Scientist: The target is an archaeal HTH bat-type domain-containing protein, possibly a single domain of it: MREVQLVWDEPTVSNTEFGKIIETTSWFEVIAHLEVTKQGVRQLVKVKLRENMSIEQLNEISFLEIEGPMNPYPLPEPGQEGFIVAWNNHQLTVSAIGFDSIHVIPPYVINDEGIRITVRGLPHGVSGFLKAARVLMPPDHVKVTDLTELKENLADVLTEKQLEIAVLAVNSGYYNQPREISKKELSEITGIPRSTLQEHLAKAEATLVKHAVQSHLSK

The starting binder is a nanobody, numbered sequentially along its chain: QVQLVESGGGLVQAGGSLRLSCAASGYTGEPDFMGWFRQAPGKEREGVAAMLLSSDRTLYADSVKGRFTISRDKGKNTVYLQMDSLKPEDTATYYCAAAEDSTSYDDKMQWGQGTQVTVSS

In silico complex, binder last:
Amino acid sequence: MREVQLVWDEPTVSNTEFGKIIETTSWFEVIAHLEVTKQGVRQLVKVKLRENMSIEQLNEISFLEIEGPMNPYPLPEPGQEGFIVAWNNHQLTVSAIGFDSIHVIPPYVINDEGIRITVRGLPHGVSGFLKAARVLMPPDHVKVTDLTELKENLADVLTEKQLEIAVLAVNSGYYNQPREISKKELSEITGIPRSTLQEHLAKAEATLVKHAVQSHLSK
Amino acid sequence: QVQLVESGGGLVQAGGSLRLSCAASGYTGEPDFMGWFRQAPGKEREGVAAMLLSSDRTLYADSVKGRFTISRDKGKNTVYLQMDSLKPEDTATYYCAAAEDSTSYDDKMQWGQGTQVTVSS
Repeated sequence: MREVQLVWDEPTVSNTEFGKIIETTSWFEVIAHLEVTKQGVRQLVKVKLRENMSIEQLNEISFLEIEGPMNPYPLPEPGQEGFIVAWNNHQLTVSAIGFDSIHVIPPYVINDEGIRITVRGLPHGVSGFLKAARVLMPPDHVKVTDLTELKENLADVLTEKQLEIAVLAVNSGYYNQPREISKKELSEITGIPRSTLQEHLAKAEATLVKHAVQSHLSK
Repeated sequence: QVQLVESGGGLVQAGGSLRLSCAASGYTGEPDFMGWFRQAPGKEREGVAAMLLSSDRTLYADSVKGRFTISRDKGKNTVYLQMDSLKPEDTATYYCAAAEDSTSYDDKMQWGQGTQVTVSS
């Protein structure tokens, strides 16, 4: 198992289509992946628009499509913070998905300092992703860590969908005390039906609690 | 001993086409990655196009997307770069690069000697 941190500094980002994100927003934080396919990733994003920029300008970026939130949850106005749902089909994003043995770990941020992401997986998949990055958008810094022992990997105990929904709930503050977002709000922002959120969270909770207790008892 | 042999460079008018090829030898099996990078005088080497050979997935830099096409001859470890609608800014030395399977944890690539592409206006 290998973990890689990739960093692109702002000047490098400005020379790519990702530079348009920095021009439009002062903060663009992918907090969860809502749907992952071979064609792209649907992302829940926490944004802050620059004072003179709108969601329409963000939607003009060729690899992004802003899909939500929908009424009654408002899209951010210029200068405001808020959540958006975005489809991302940039070749670098799709390359990470095309390696079955790796995943990109939310949260990650695009801002005036550039981009920093973490990728985790088997050495073959991580190496392939690094090669794709060298072609598409070479990182300024790469830090590789060999994980000689597996940390507990939730992907080994949860289904892909359960894990996606669990990450969404954690990163949005659903499990915070006090809770920072309701299932109703998550459903409205993301377009995921409330019953679907309930089902997957209930299954993930049950699986994780049983796994944690069994791991403790077998020590 | 791994070797990359490039061919197909030359001088062409803007709007014209060239086809580059790169043959890799000395790999025990199929390399994991083959692709093209370029370097213009005074600039950093940049990626152009590549193929991830295990999946046949193709990658293109934004500046060449829609104009260049990478392809391969399966079984010969050879990749081709069809360059159409060439522009003066495509002028550079084009380098073939290849990397073997993930058993190489240092992410090193082997490089060809380069072939010159010059696009005149």

Where do they meet?

Colleague: All structures and outcomes here are computed, and none is measured in a laboratory. The site is mostly helical. Binder F33, F37 and A50 gather around target V135, while binder L52 meets target F99 and binder L59 meets target A132 and L136. The binder's CDR3 loop reaches the target's positively charged K131 and R134. Each trial is compared with the best design so far, the parent sequence, and its swaps carry forward only if it ranks higher.

Scientist: What does D to N at position 107 do?

Colleague: D107, in CDR3, forms a salt bridge with target K131. The swap ranks lower. N107 holds no steady contact, although binder R57 now meets target G98. Asparagine has a similar size but no charge, so the lost attraction is the likely cause.

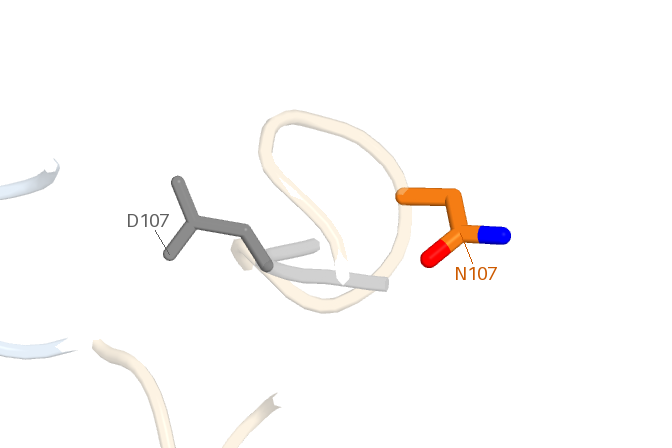
D to N at position 107, with the old side chain (gray) overlaid on the new pose (orange) and no target residue (otherwise blue) near enough to draw. Only one of the repeated predictions is pictured each time, with dashes for its possible hydrogen bonds; only those that persist from model to model count as bonds in the text.

Scientist: And L to I at position 52?

Colleague: L52, in CDR2, rests against target F99. The ranking is about the same. I52 has no lasting contact, which suggests that this one contributes little here.

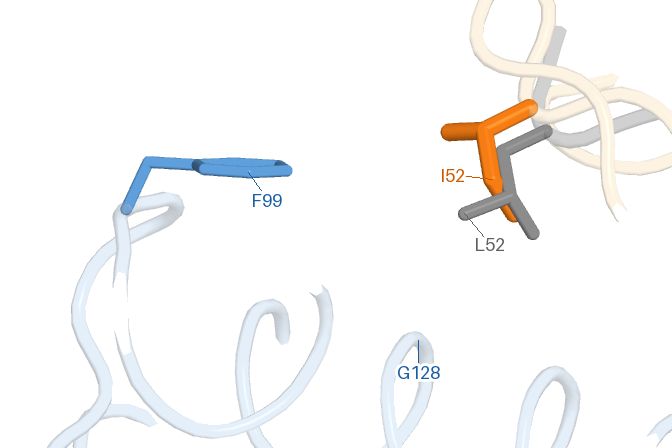
L to I at position 52, with target F99 and G128.

Scientist: What about S to I at position 54 with L to V at position 59?

Colleague: In CDR2, S54 grazes target H124, and L59 lies against target A132 and L136. The predicted effect is neutral. I54 finds no steady partner, V59 meets target V135 and L136, and binder D32 gains a salt bridge to target K131. Valine probably preserves enough of the hydrophobic contact.

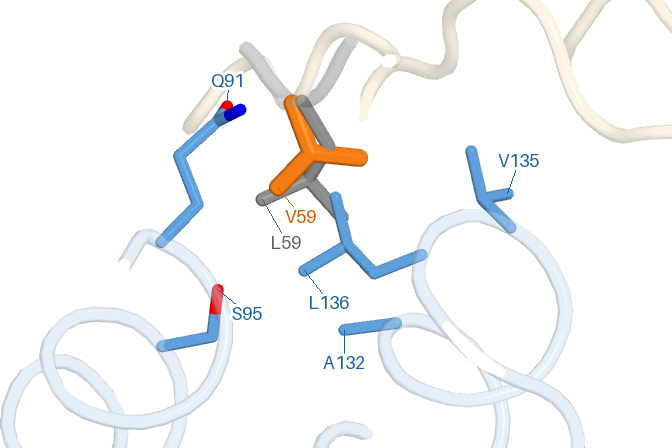
L to V at position 59, with target Q91, S95, A132, V135 and L136.

Scientist: How does Y to F at position 105 fare?

Colleague: Y105, in CDR3, only brushes target R2. This trial ranks about level with the parent sequence. Lacking the hydroxyl, F105 settles against the target's hydrophobic L130, V142 and V144, and binder R57 meets target V94. These contacts don't explain why nothing is gained.

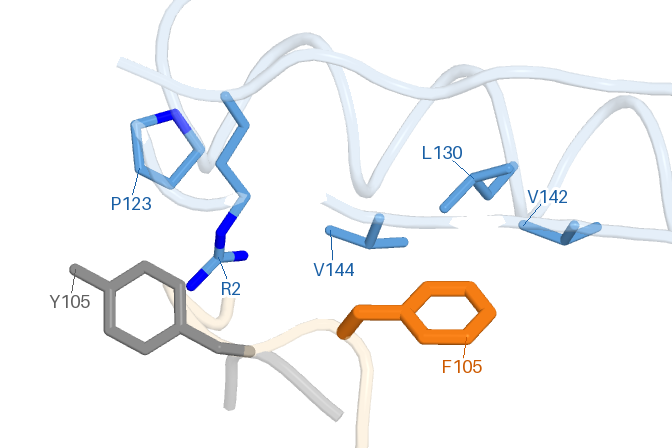
Y to F at position 105, with target R2, P123, L130, V142 and V144.

Scientist: And M to Q at position 109?

Colleague: M109, in CDR3, leans on target R134. The predicted effect is negative. Q109 hardly reaches that arginine, whose hydrocarbon stem probably suits methionine better than a polar amide.

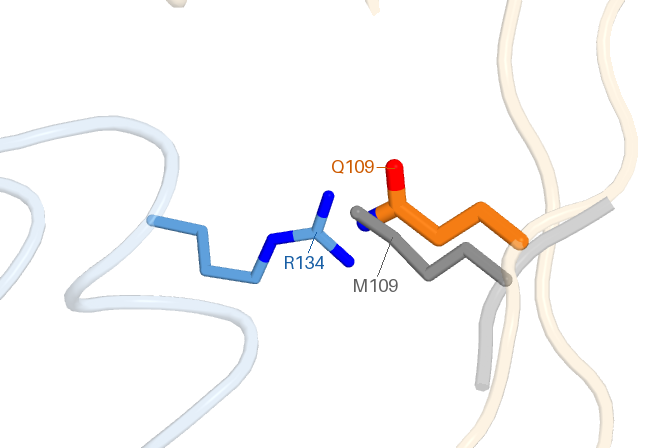
M to Q at position 109, with target R134.

Scientist: What happens with F to L at position 33 and R to D at position 57?

Colleague: F33, in CDR1, covers target K131 and V135, while R57, in CDR2, skims target V94, S95 and G98. The pair ranks far lower, and the binder can no longer be placed reliably. Losing the ring, adding a negative charge or both could be responsible.

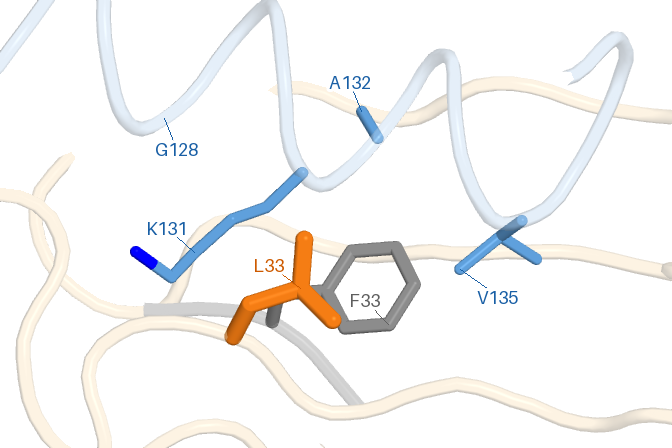
F to L at position 33, with target G128, K131, A132 and V135.

Scientist: What about S to L at position 104?

Colleague: S104, in CDR3, lightly touches target S127. The ranking hardly moves. L104 makes no steady contact, so its extra hydrophobic surface apparently goes unused.

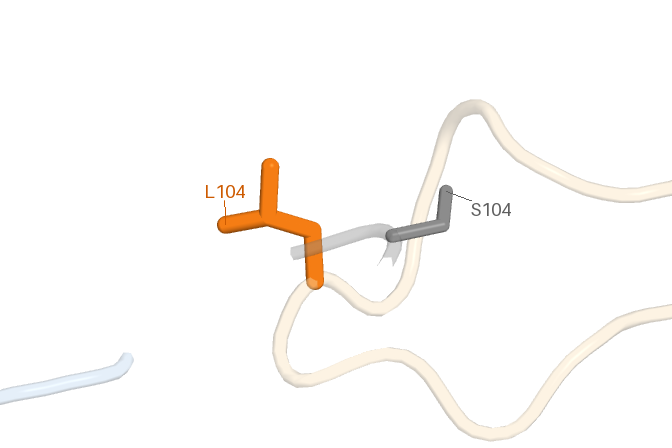
S to L at position 104, with the old binder overlaid on the new pose and no target residue near enough to draw.

Scientist: And S to A at position 55?

Colleague: S55, in CDR2, has no stable contact with the target. The swap ranks higher and enters the parent sequence. A55 has none either, but binder L52 now lies against target K131. Removing the hydroxyl may change how the loop sits, though the contacts don't establish a cause.

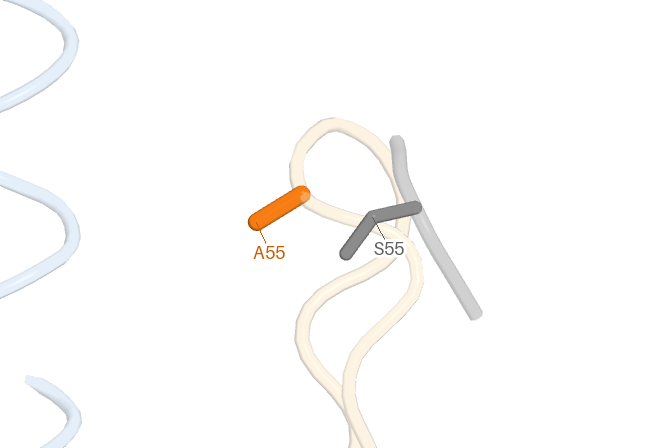
S to A at position 55, with no target residue near enough to draw.

Scientist: How about S to Y at position 54 with A to Q at position 99?

Colleague: S54 now hydrogen-bonds to target H124, and binder A99, in CDR3, grazes target K131. Together the swaps have a negative predicted effect. Y54 meets target F99 and G128, Q99 hydrogen-bonds to target K131, and binder Y105 reaches target L130. However, binder F37 loses target R134, and binder L52 loses target K131. The added bulk may displace useful contacts, but neither swap can be singled out.

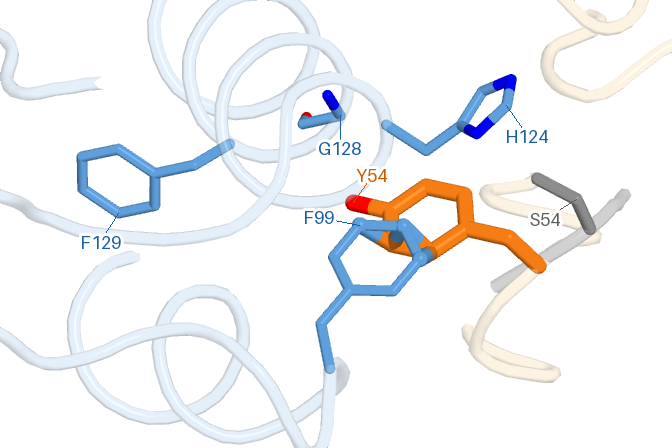
S to Y at position 54, with target F99, H124, G128 and F129.

Scientist: What does L to I at position 52 do with A55 present?

Colleague: Here L52 rests on target K131. The predicted effect is again neutral. I52 keeps that contact and adds target A132, so the two isomers seem to fill this space comparably.

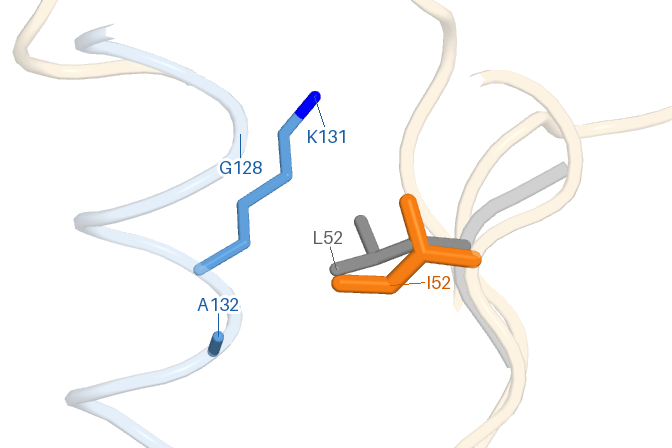
L to I at position 52, with target G128, K131 and A132.

Scientist: And R to K at position 57?

Colleague: R57 has only glancing contact with target S95, G98 and F99. The swap ranks about the same. K57 sits more closely against all three, but exchanging one long, positive side chain for another probably changes little chemically.

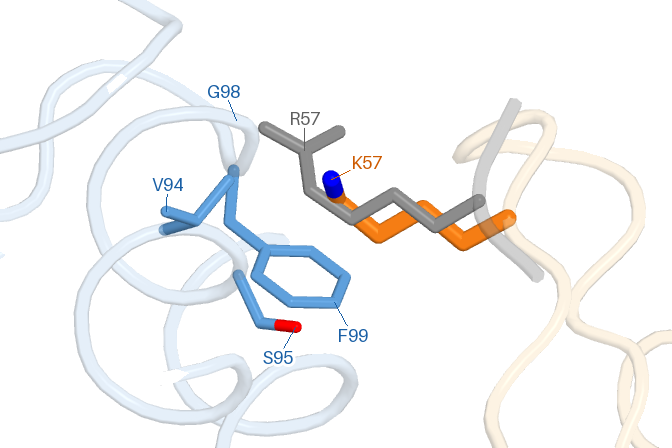
R to K at position 57, with target V94, S95, G98 and F99.

Scientist: What about L to Y at position 59?

Colleague: L59 sits against target A132 and L136. This design ranks lower. Y59 keeps both and adds target S95. Binder L52 shifts from target K131 to G128, and binder Y105 meets target L130. Despite the added contacts, the ring may be too bulky or its hydroxyl poorly suited.

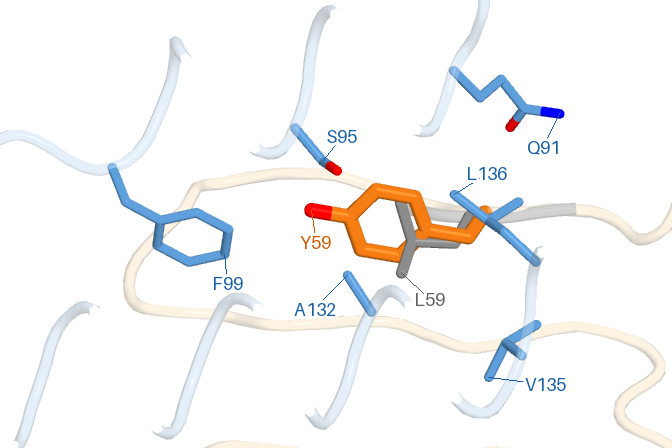
L to Y at position 59, with target Q91, S95, F99, A132, V135 and L136.

Scientist: And L to Q at position 59?

Colleague: The parent sequence still has leucine on target A132 and L136. The predicted effect is strongly negative, and no dependable bound arrangement emerges. This nonpolar patch probably cannot satisfy a buried amide's need for hydrogen bonds.

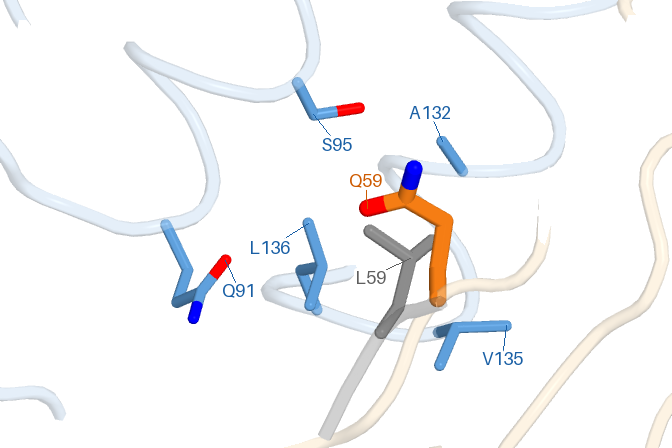
L to Q at position 59, with target Q91, S95, A132, V135 and L136.

Scientist: How does R to L at position 57 fare?

Colleague: R57 just skirts target S95, G98 and F99. The predicted effect is positive, so L57 joins the parent sequence. It nestles against target S95 and F99, while binder L52 moves from target K131 to G128. Lysine also makes close contact without a gain, so the benefit likely comes from placing an uncharged, hydrophobic group beside the target's ring.

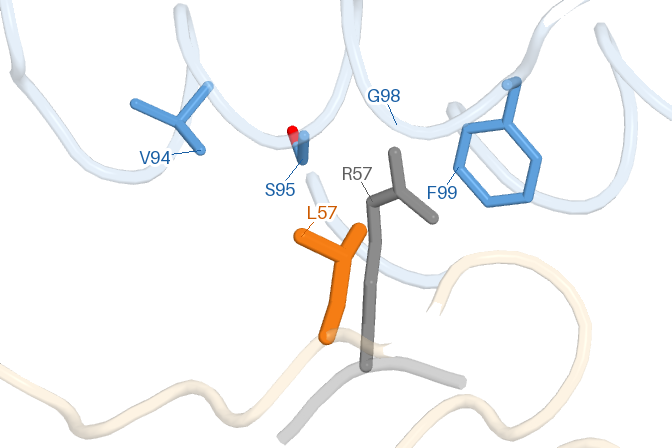
R to L at position 57, with target V94, S95, G98 and F99.

Scientist: What about L to I at position 52 with D to T at position 101?

Colleague: L52 now contacts target F99 and G128, and D101, in CDR3, brushes target H124. The pair ranks higher, and both swaps are kept. I52 meets target F99 and A132, while T101 has no steady partner. Binder S102 trades a backbone hydrogen bond with target S127 for a backbone-to-backbone one with target H124. Binder Y105 hydrogen-bonds to the backbone of target R2 and G121, and binder T103 leaves target P123. A resettled CDR3 may explain the gain, but neither swap is tested alone in this parent sequence.

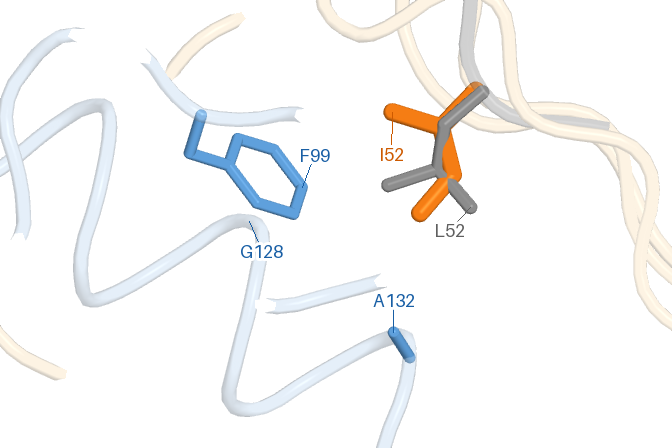
L to I at position 52, with target F99, G128 and A132.

Scientist: And F to L at position 33 with L to V at position 57?

Colleague: F33 lies on target K131 and V135, and L57 on target S95 and F99. The result ranks far lower. L33 retains only target K131, and V57 only target S95. The new hydrogen bonds of binder S102 and Y105 vanish, although binder D32 gains a salt bridge to target K131, binder I52 touches that lysine, and binder L59 reaches target V135. The smaller side chains probably fill the interface poorly. Both trials with L33 fall sharply, which casts suspicion on it without isolating it.

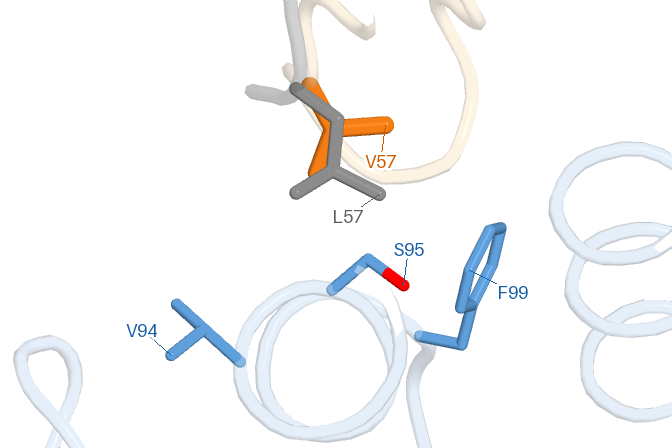
L to V at position 57, with target V94, S95 and F99.

Scientist: What does I to V at position 52 do?

Colleague: I52 touches target F99 and A132. The ranking is essentially unchanged. The shorter V52 keeps only target F99, suggesting that the other contact is dispensable.

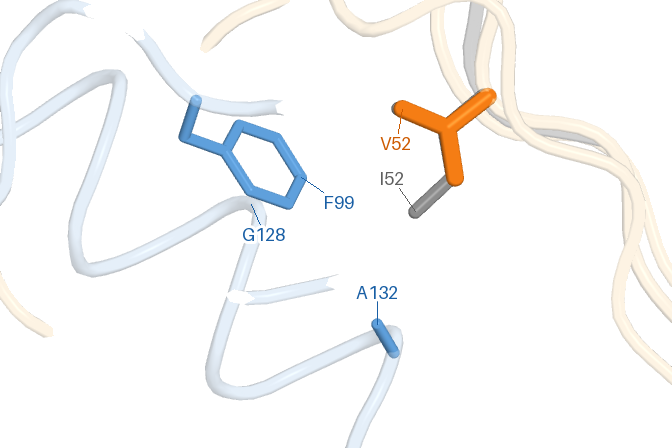
I to V at position 52, with target F99, G128 and A132.

Scientist: And S to T at position 104?

Colleague: S104 grazes target P123 and S127. The predicted effect is neutral. T104 touches both just as lightly, so its extra methyl group seems to add little.

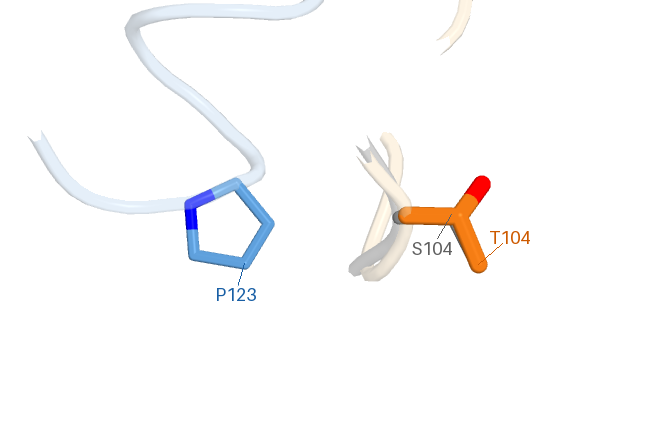
S to T at position 104, with target P123.

Scientist: Which design is best overall?

Colleague: The one carrying I52, A55, L57 and T101 ranks far higher than the start and has a confidently predicted interface: QVQLVESGGGLVQAGGSLRLSCAASGYTGEPDFMGWFRQAPGKEREGVAAMILSADLTLYADSVKGRFTISRDKGKNTVYLQMDSLKPEDTATYYCAAAETSTSYDDKMQWGQGTQVTVSS

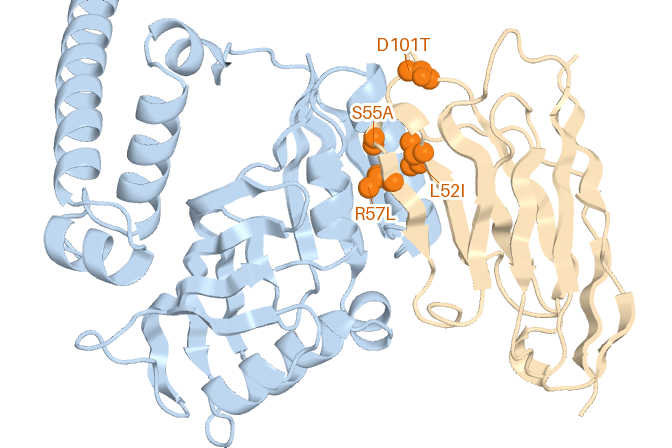
The final complex, with the target pale blue, the binder pale orange and the side chains that differ from the start as orange spheres.

Scientist: So what does this target want from a binder?

Colleague: The predictions favor well-fitted hydrophobic side chains against its helices. That means keeping binder F33 on target K131 and V135, leucine at position 57 beside target S95 and F99, and an aliphatic residue at position 59 by target A132 and L136. Binder F37 and A50 also cover target V135, though neither is varied. Alanine is preferred to serine at position 55, while position 52 tolerates leucine, isoleucine or valine.

In CDR3, they favor a negative charge at position 107 and methionine at 109, beside target K131 and R134. In the best design, binder D107 forms its salt bridge with target R134, and binder S102 and Y105 hydrogen-bond to the target's backbone.

They argue against neutralizing binder D107, placing glutamine at 59 or 109, or placing tyrosine at 59. They also disfavor tyrosine at 54 combined with glutamine at 99, and especially leucine at 33 combined with aspartate or valine at 57.